# Reading a nanobody's interface with a molybdopterin synthase subunit

The starting design is a 123-residue nanobody set against the sulfur carrier subunit of bacterial molybdopterin synthase, mainly along its helices. Every structure and outcome here is computed, and none comes from a binding experiment.

Target sequence: MPIKIEIPTPMREITAGASHVTVTGSTVKEALADLVRQYPAIEVKLFNDGKLRQYINIFLNDEDIRYLDDLDTQVKDGELVALIPAVSGG

Starting nanobody: QVQLQESGGGLVQPGGSLRLSCAASGDDFIGYLMGWYRQAPGHQRELVAVKALDIYEDYTESVKGRFTISRDNARKMVYLQMNSLKPEDTAVYYCNAKRKRLLGGELAEYDYWGQGTQVTVSS

Backbone model:
Amino acid sequence: MPIKIEIPTPMREITAGASHVTVTGSTVKEALADLVRQYPAIEVKLFNDGKLRQYINIFLNDEDIRYLDDLDTQVKDGELVALIPAVSGG
Amino acid sequence: QVQLQESGGGLVQPGGSLRLSCAASGDDFIGYLMGWYRQAPGHQRELVAVKALDIYEDYTESVKGRFTISRDNARKMVYLQMNSLKPEDTAVYYCNAKRKRLLGGELAEYDYWGQGTQVTVSS
């Protein structure tokens, strides 16, 4: 079973209106690479020079991956990866 | 829209090397998945290599370890370094640019191709 990535509303134009994209991979990093394969224009919104932008938060099943293994966090079929851009906060 | 122009093809002996170049024109080069495909006589066009900006690239199994795709985003160039060439690599090689986006509420799929460059591996 594939993994789903939940696309934040401001980026859904890039994913052809899709709120969720089905991807394959065994880590968050691999899942994001497959998202980029399908919608290459999203890469610049998520990464700068191959590194995840600091204002992009990523949750695996509602848990922030910073408390797991970051991009190396393992993902299993049927799990949800949510992309949550931080809003400007003072 | 994107226009693609390949160069660098030619005749080479088995075991040799060639570097193909693809010059892209048009806006938003960084938003495309760039690729090389090839077609030998009597065969379907097949994927050789694809690359997004930095985090995704992939190769068909028969060229892994021998071919490397790269991009120069500032110059809008895509390259295919082909090493350890075999007669089976003989084909017309095509540069490709693919992208999907939502435009005016409708899915737009962009799929641009160059005219191809011939690579012939023969002694």

Residues are numbered sequentially along each chain, with no antibody numbering scheme. In the nanobody's CDR1 loop, Ile30 rests on target Val44 and Leu33 on target Pro40. In CDR2, the backbone of Leu53, Asp54 and Ile55 hydrogen-bonds to target Glu43, while Tyr56 lies against target Ala33 and Arg37. In CDR3, Lys100 meets target Tyr39 and Leu102 meets target Ala16.

Each variant is made from the best design so far and compared with it. All mutations are in the nanobody.

## Variant 1

What does tyrosine in place of Leu102 do?

Result: The predicted effect is negative. Leucine sits against target Ala16, whereas the tyrosine variant has no reliable pose. A rigid, hydroxyl-bearing ring may fit this target loop less well than a branched aliphatic group. The starting design stays.

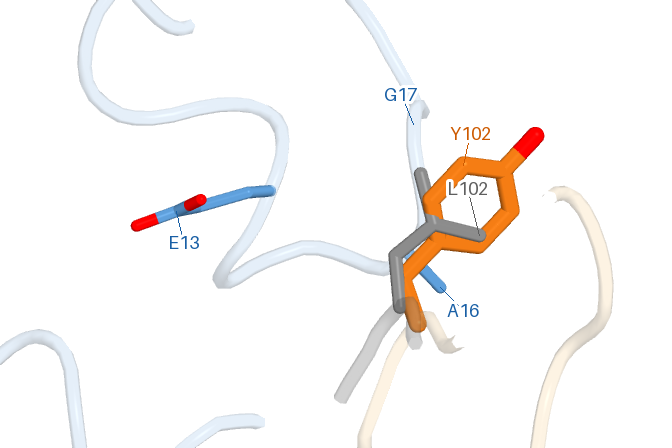
Tyrosine in place of Leu102 near target Glu13, Ala16 and Gly17, with the old side chain gray, the new one orange and the target's residues blue. Throughout, dashed lines are the polar contacts of just the one model drawn; the text follows the consensus of the predictions, so the two can differ.

## Variant 2

How does proline in place of Tyr56 fare?

Result: It brings a large predicted loss and is dropped. Tyrosine lies against target Ala33 and Arg37, and with proline the placement becomes uncertain. Proline removes the aromatic surface and restricts the backbone, either of which could disturb CDR2.

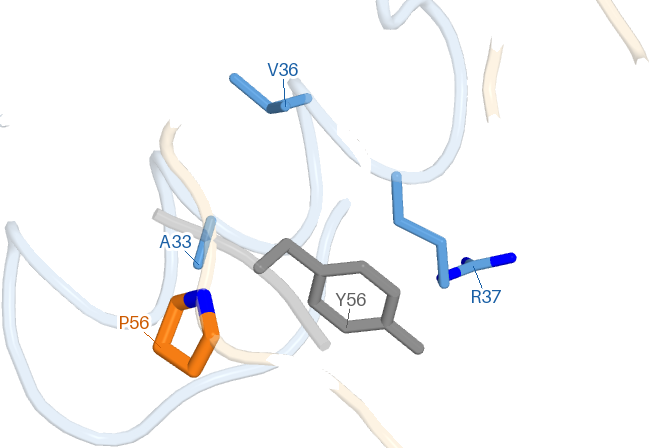
Proline in place of Tyr56, overlaid on the earlier pose, with target Ala33, Val36 and Arg37.

## Variant 3

What follows from isoleucine in place of Gly31, together with tryptophan in place of Tyr56?

Result: The predicted effect is strongly negative, and neither is kept. Gly31 only grazes target Pro40 and Ala41, while Tyr56 covers target Ala33 and Arg37. Both mutations add bulk, but the complex has no dependable pose and the blame cannot be divided.

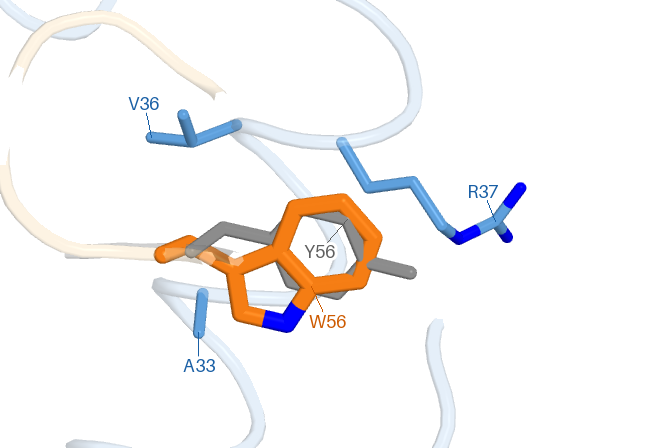
Tryptophan in place of Tyr56, overlaid on the earlier pose, with target Ala33, Val36 and Arg37.

## Variant 4

What about methionine in place of Gly31?

Result: A large predicted loss rules it out. Glycine's light contact with target Pro40 and Ala41 gives way to an uncertain binding arrangement. A long nonpolar side chain may be hard to accommodate here.

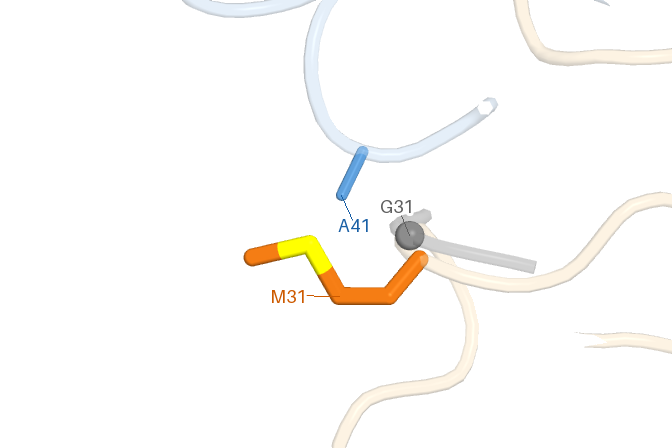
Methionine in place of Gly31, beside target Ala41.

## Variant 5

How does the design respond to arginine in place of Leu53?

Result: The predicted effect is sharply negative, so leucine stays. Leu53 lies against target Glu43 and hydrogen-bonds to it through the backbone. Arginine could in principle pair with that acid, yet no trustworthy pose emerges, suggesting that fit matters more here than opposite charge.

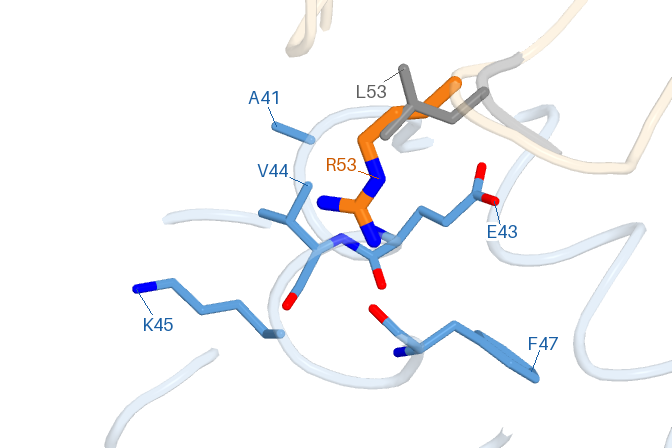
Arginine in place of Leu53, overlaid on the earlier pose, with target Ala41, Glu43, Val44, Lys45 and Phe47.

## Variant 6

What happens with arginine in place of Tyr32?

Result: The variant is set aside with a large predicted loss. Tyrosine only brushes target Pro40, yet with arginine the nanobody cannot be placed reliably. So small a contact does not explain the loss; tyrosine may help shape CDR1.

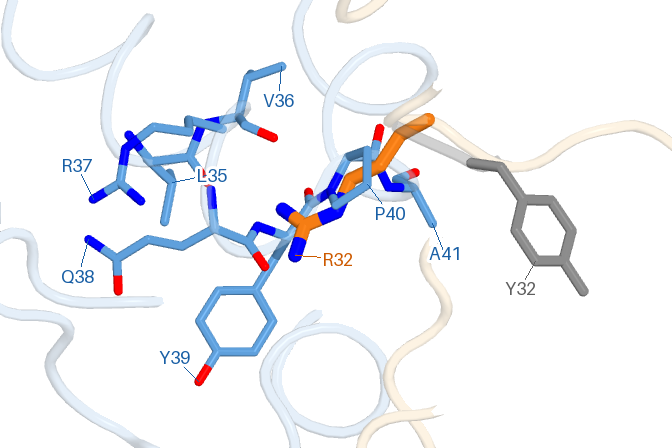
Arginine in place of Tyr32, overlaid on the earlier pose, with target residues Leu35 through Ala41.

## Variant 7

What is the effect of glutamate in place of Asp54?

Result: The prediction is essentially unchanged, and aspartate stays. Both residues make the backbone hydrogen bond to target Glu43. Glutamate's charge is no longer close to Glu43, but it remains near target Asp49, and the contact with target Gly50 goes. Less repulsion may be offset by less packing.

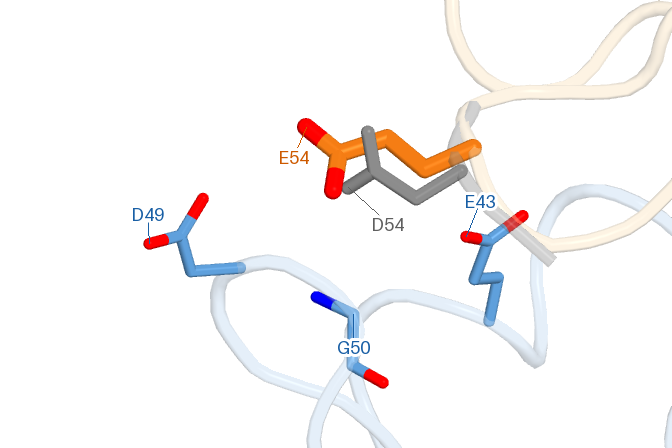
Glutamate in place of Asp54, with target Glu43, Asp49 and Gly50.

## Variant 8

How does aspartate in place of Leu33 turn out?

Result: Its predicted effect is strongly negative, and it is discarded. Leucine rests on the nonpolar ring of target Pro40, while aspartate leaves the pose unresolved. A shorter, charged side chain probably cannot replace that hydrophobic contact.

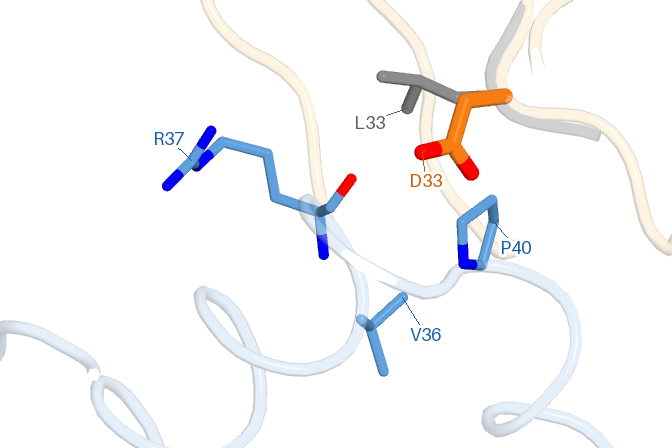
Aspartate in place of Leu33, overlaid on the earlier pose, with target Val36, Arg37 and Pro40.

## Variant 9

What comes of phenylalanine in place of Tyr32?

Result: There is a predicted loss, so tyrosine remains. Both rings skim target Pro40, and the contacts offer no explanation. The missing hydroxyl is the only chemical difference, which suggests that it contributes indirectly.

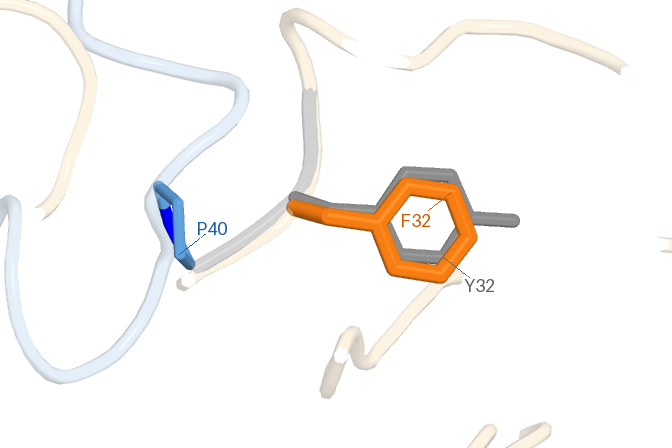
Phenylalanine in place of Tyr32, beside target Pro40.

## Variant 10

How does phenylalanine in place of Leu53 compare?

Result: The predicted loss is large, and leucine is retained. Its packing and backbone hydrogen bond with target Glu43 give way to an unreliable pose. Phenylalanine and arginine are both larger than leucine, so space may be limited.

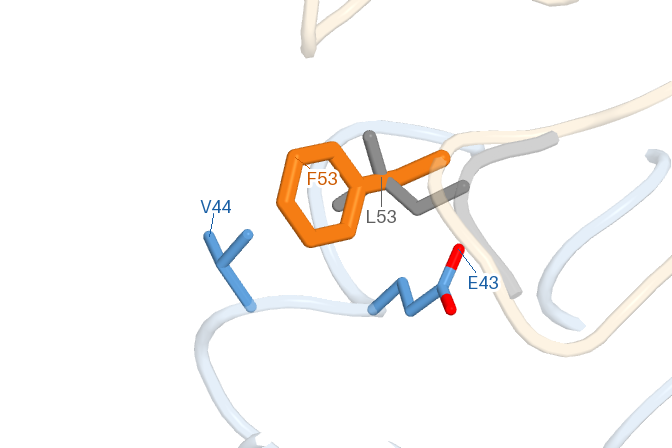
Phenylalanine in place of Leu53, with target Glu43 and Val44.

## Variant 11

What happens when proline in place of Tyr56 is paired with valine in place of Ala108?

Result: The predicted effect is heavily negative, and both are dropped. Tyr56's ring is removed from target Ala33 and Arg37, and no credible pose is found. Ala108, in CDR3, had no steady target contact. Proline alone already gives a large loss, and valine does not rescue it.

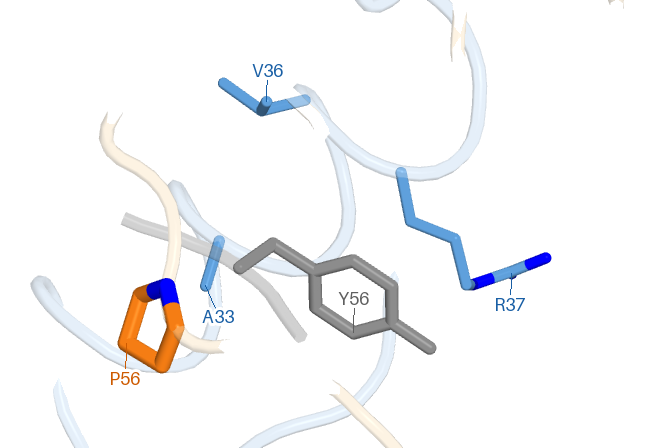
Proline in place of Tyr56, overlaid on the earlier pose, with target Ala33, Val36 and Arg37.

## Variant 12

What do asparagine in place of Gly31 and proline in place of Leu107 do together?

Result: They give a predicted gain, and both are carried into the new best design so far. Asn31 settles against target Ala41, which glycine only grazed. In CDR3, Pro107 brushes target Ala16 just as leucine did. A compact polar residue may suit position 31, and proline may stiffen CDR3, but neither mutation is tested alone.

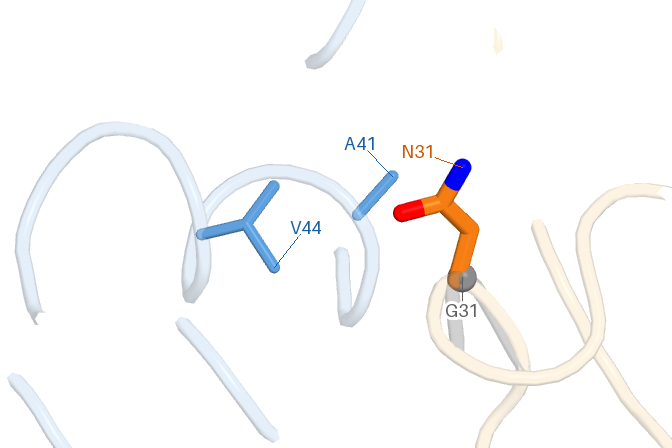
Asparagine in place of Gly31, with target Ala41 and Val44.

## Variant 13

How do glutamate in place of Asp58 and arginine in place of Glu106 fare together?

Result: The predicted effect is negative, and the pair is not kept. One mutation lengthens an acid in CDR2, and the other reverses a charge in CDR3. Neither position has a steady target contact before or after, leaving the loss unexplained.

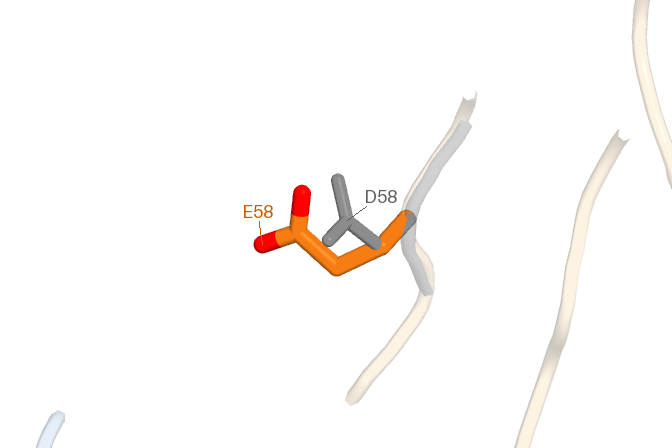
Glutamate in place of Asp58, with no target residue near enough to show.

## Variant 14

What does glutamate in place of Asp58 do alone?

Result: The predicted effect is neutral, and aspartate stays. Neither acid engages the target steadily, which may be why one extra methylene matters little.

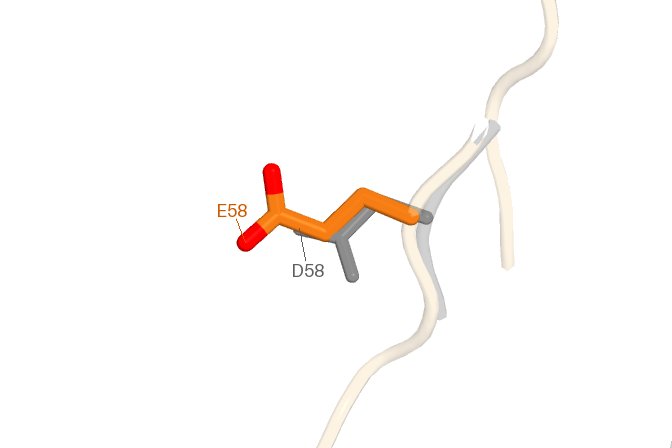
Glutamate in place of Asp58, with no target residue in drawing range.

## Variant 15

What follows from asparagine in place of Tyr32, with glutamate in place of Lys100?

Result: A large predicted loss excludes the pair. Tyr32 lightly touches target Pro40 and Lys100 lies against target Tyr39, but the variant has no reliable placement. Removing the ring, reversing the charge, or both could be responsible.

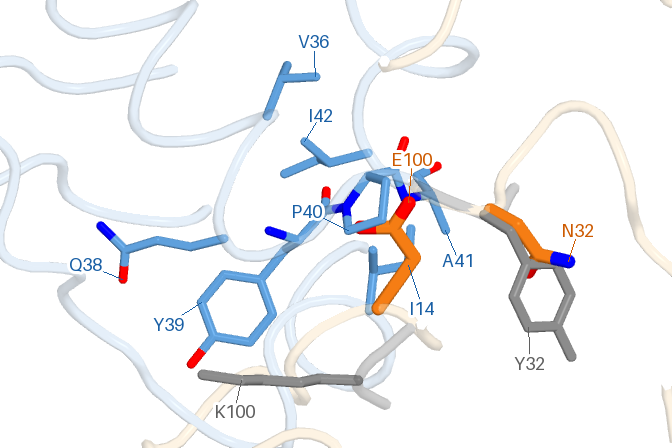
Glutamate in place of Lys100 and asparagine in place of Tyr32, overlaid on the earlier pose, with target residues including Tyr39, Pro40 and Ala41.

## Variant 16

What does arginine in place of Glu106 do alone?

Result: There is no appreciable predicted change, and glutamate stays. Neither residue makes lasting contact with the target. The two mutations of variant 13 are thus tolerated separately but not together, for reasons the contacts do not reveal.

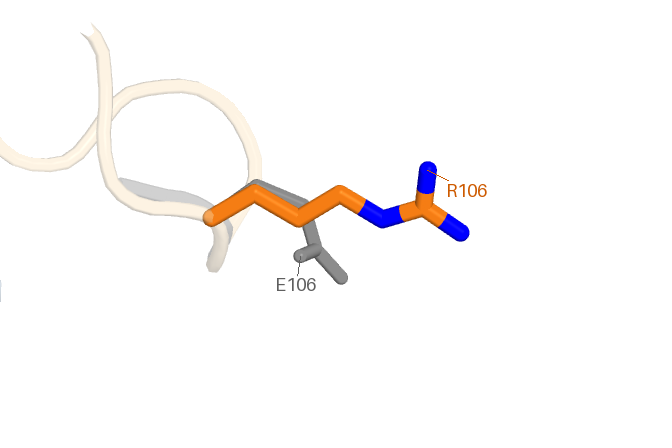
Arginine in place of Glu106, with no target residue close enough to draw.

## Variant 17

How does alanine in place of Leu33 fare?

Result: The predicted effect is strongly negative, so leucine stays. Its contact with target Pro40 gives way to an uncertain pose. Alanine is nonpolar but short, which suggests, together with the aspartate variant, that this position needs hydrophobic reach.

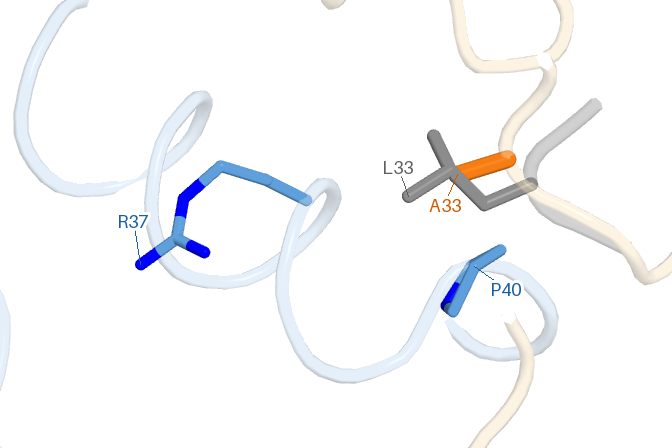
Alanine in place of Leu33, with target Arg37 and Pro40.

## Variant 18

What is the effect of isoleucine in place of Glu57?

Result: The predicted effect is positive, and this becomes the best design so far. Neither residue contacts the target steadily, so direct contacts do not explain the gain. Isoleucine might steady CDR2, or removing a negative charge might help near the target's acidic residues.

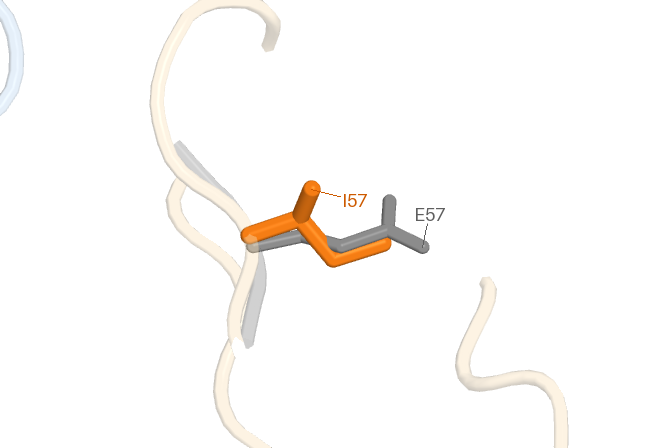
Isoleucine in place of Glu57, with no target residue near enough to show.

## Variant 19

What happens with arginine in place of Lys100?

Result: It produces a large predicted loss and is not adopted. Lysine lies against target Tyr39, whereas arginine yields no dependable pose. Positive charge alone is evidently not enough, and lysine's slimmer shape may matter.

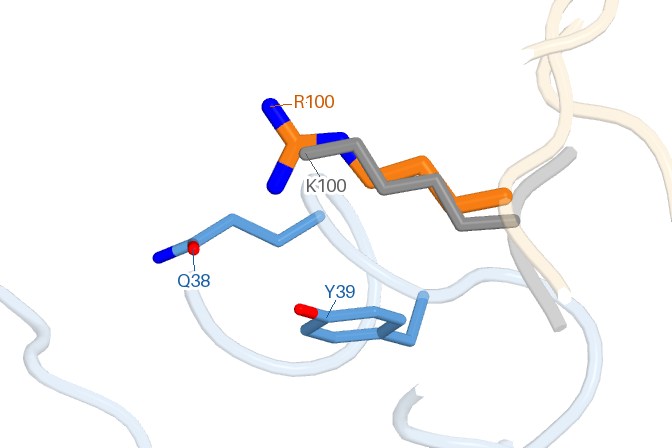
Arginine in place of Lys100, with target Gln38 and Tyr39.

## The final design

The best design overall is variant 18, which carries Asn31, Ile57 and Pro107. It shows a large predicted gain over the start, with moderate confidence in the modelled interface.

Final nanobody: QVQLQESGGGLVQPGGSLRLSCAASGDDFINYLMGWYRQAPGHQRELVAVKALDIYIDYTESVKGRFTISRDNARKMVYLQMNSLKPEDTAVYYCNAKRKRLLGGEPAEYDYWGQGTQVTVSS

The main starting contacts persist. Asn31 adds a backbone-to-backbone hydrogen bond with target Ala41, and Asp54 hydrogen-bonds to the backbone of target Gly50. Leu102 now also touches target Glu13 and Gly17, sharing a backbone-to-backbone hydrogen bond with Glu13.

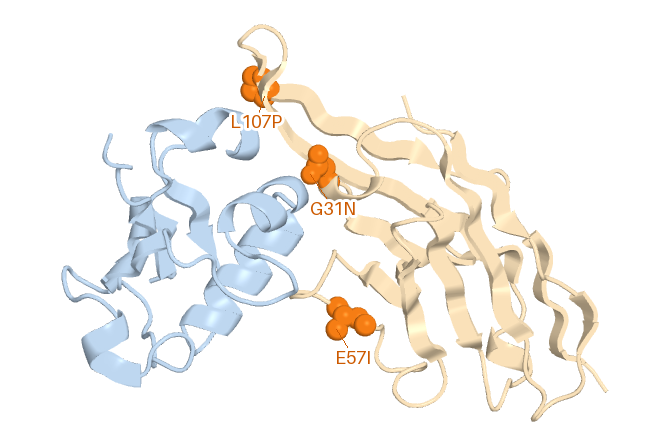
The final complex, with the target pale blue, the nanobody pale orange and side chains that differ from the start as orange spheres.

## What this target wants from a binder

The predictions favor a CDR2 whose backbone at positions 53 to 55 hydrogen-bonds to target Glu43. They favor leucine at 53, either acid at 54, and tyrosine at 56 against target Ala33 and Arg37. Hydrophobic Ile55 meets target Ala33, Val36 and Phe47, and Ile30 meets target Val44, though neither is varied.

In CDR1, they favor leucine's nonpolar reach from position 33 to target Pro40, and tyrosine at 32 despite its light contact. In CDR3, they favor slender lysine at 100 against target Tyr39 and aliphatic leucine at 102 against target Ala16. The predicted gains come from Asn31 with Pro107, as a pair, and from Ile57 outside the direct interface.

The predictions disfavor methionine at 31, short side chains at 33, larger ones at 53, proline at 56, tyrosine at 102, and Glu58 combined with Arg106. Even conservative mutations, such as phenylalanine at 32 or arginine at 100, carry a predicted loss.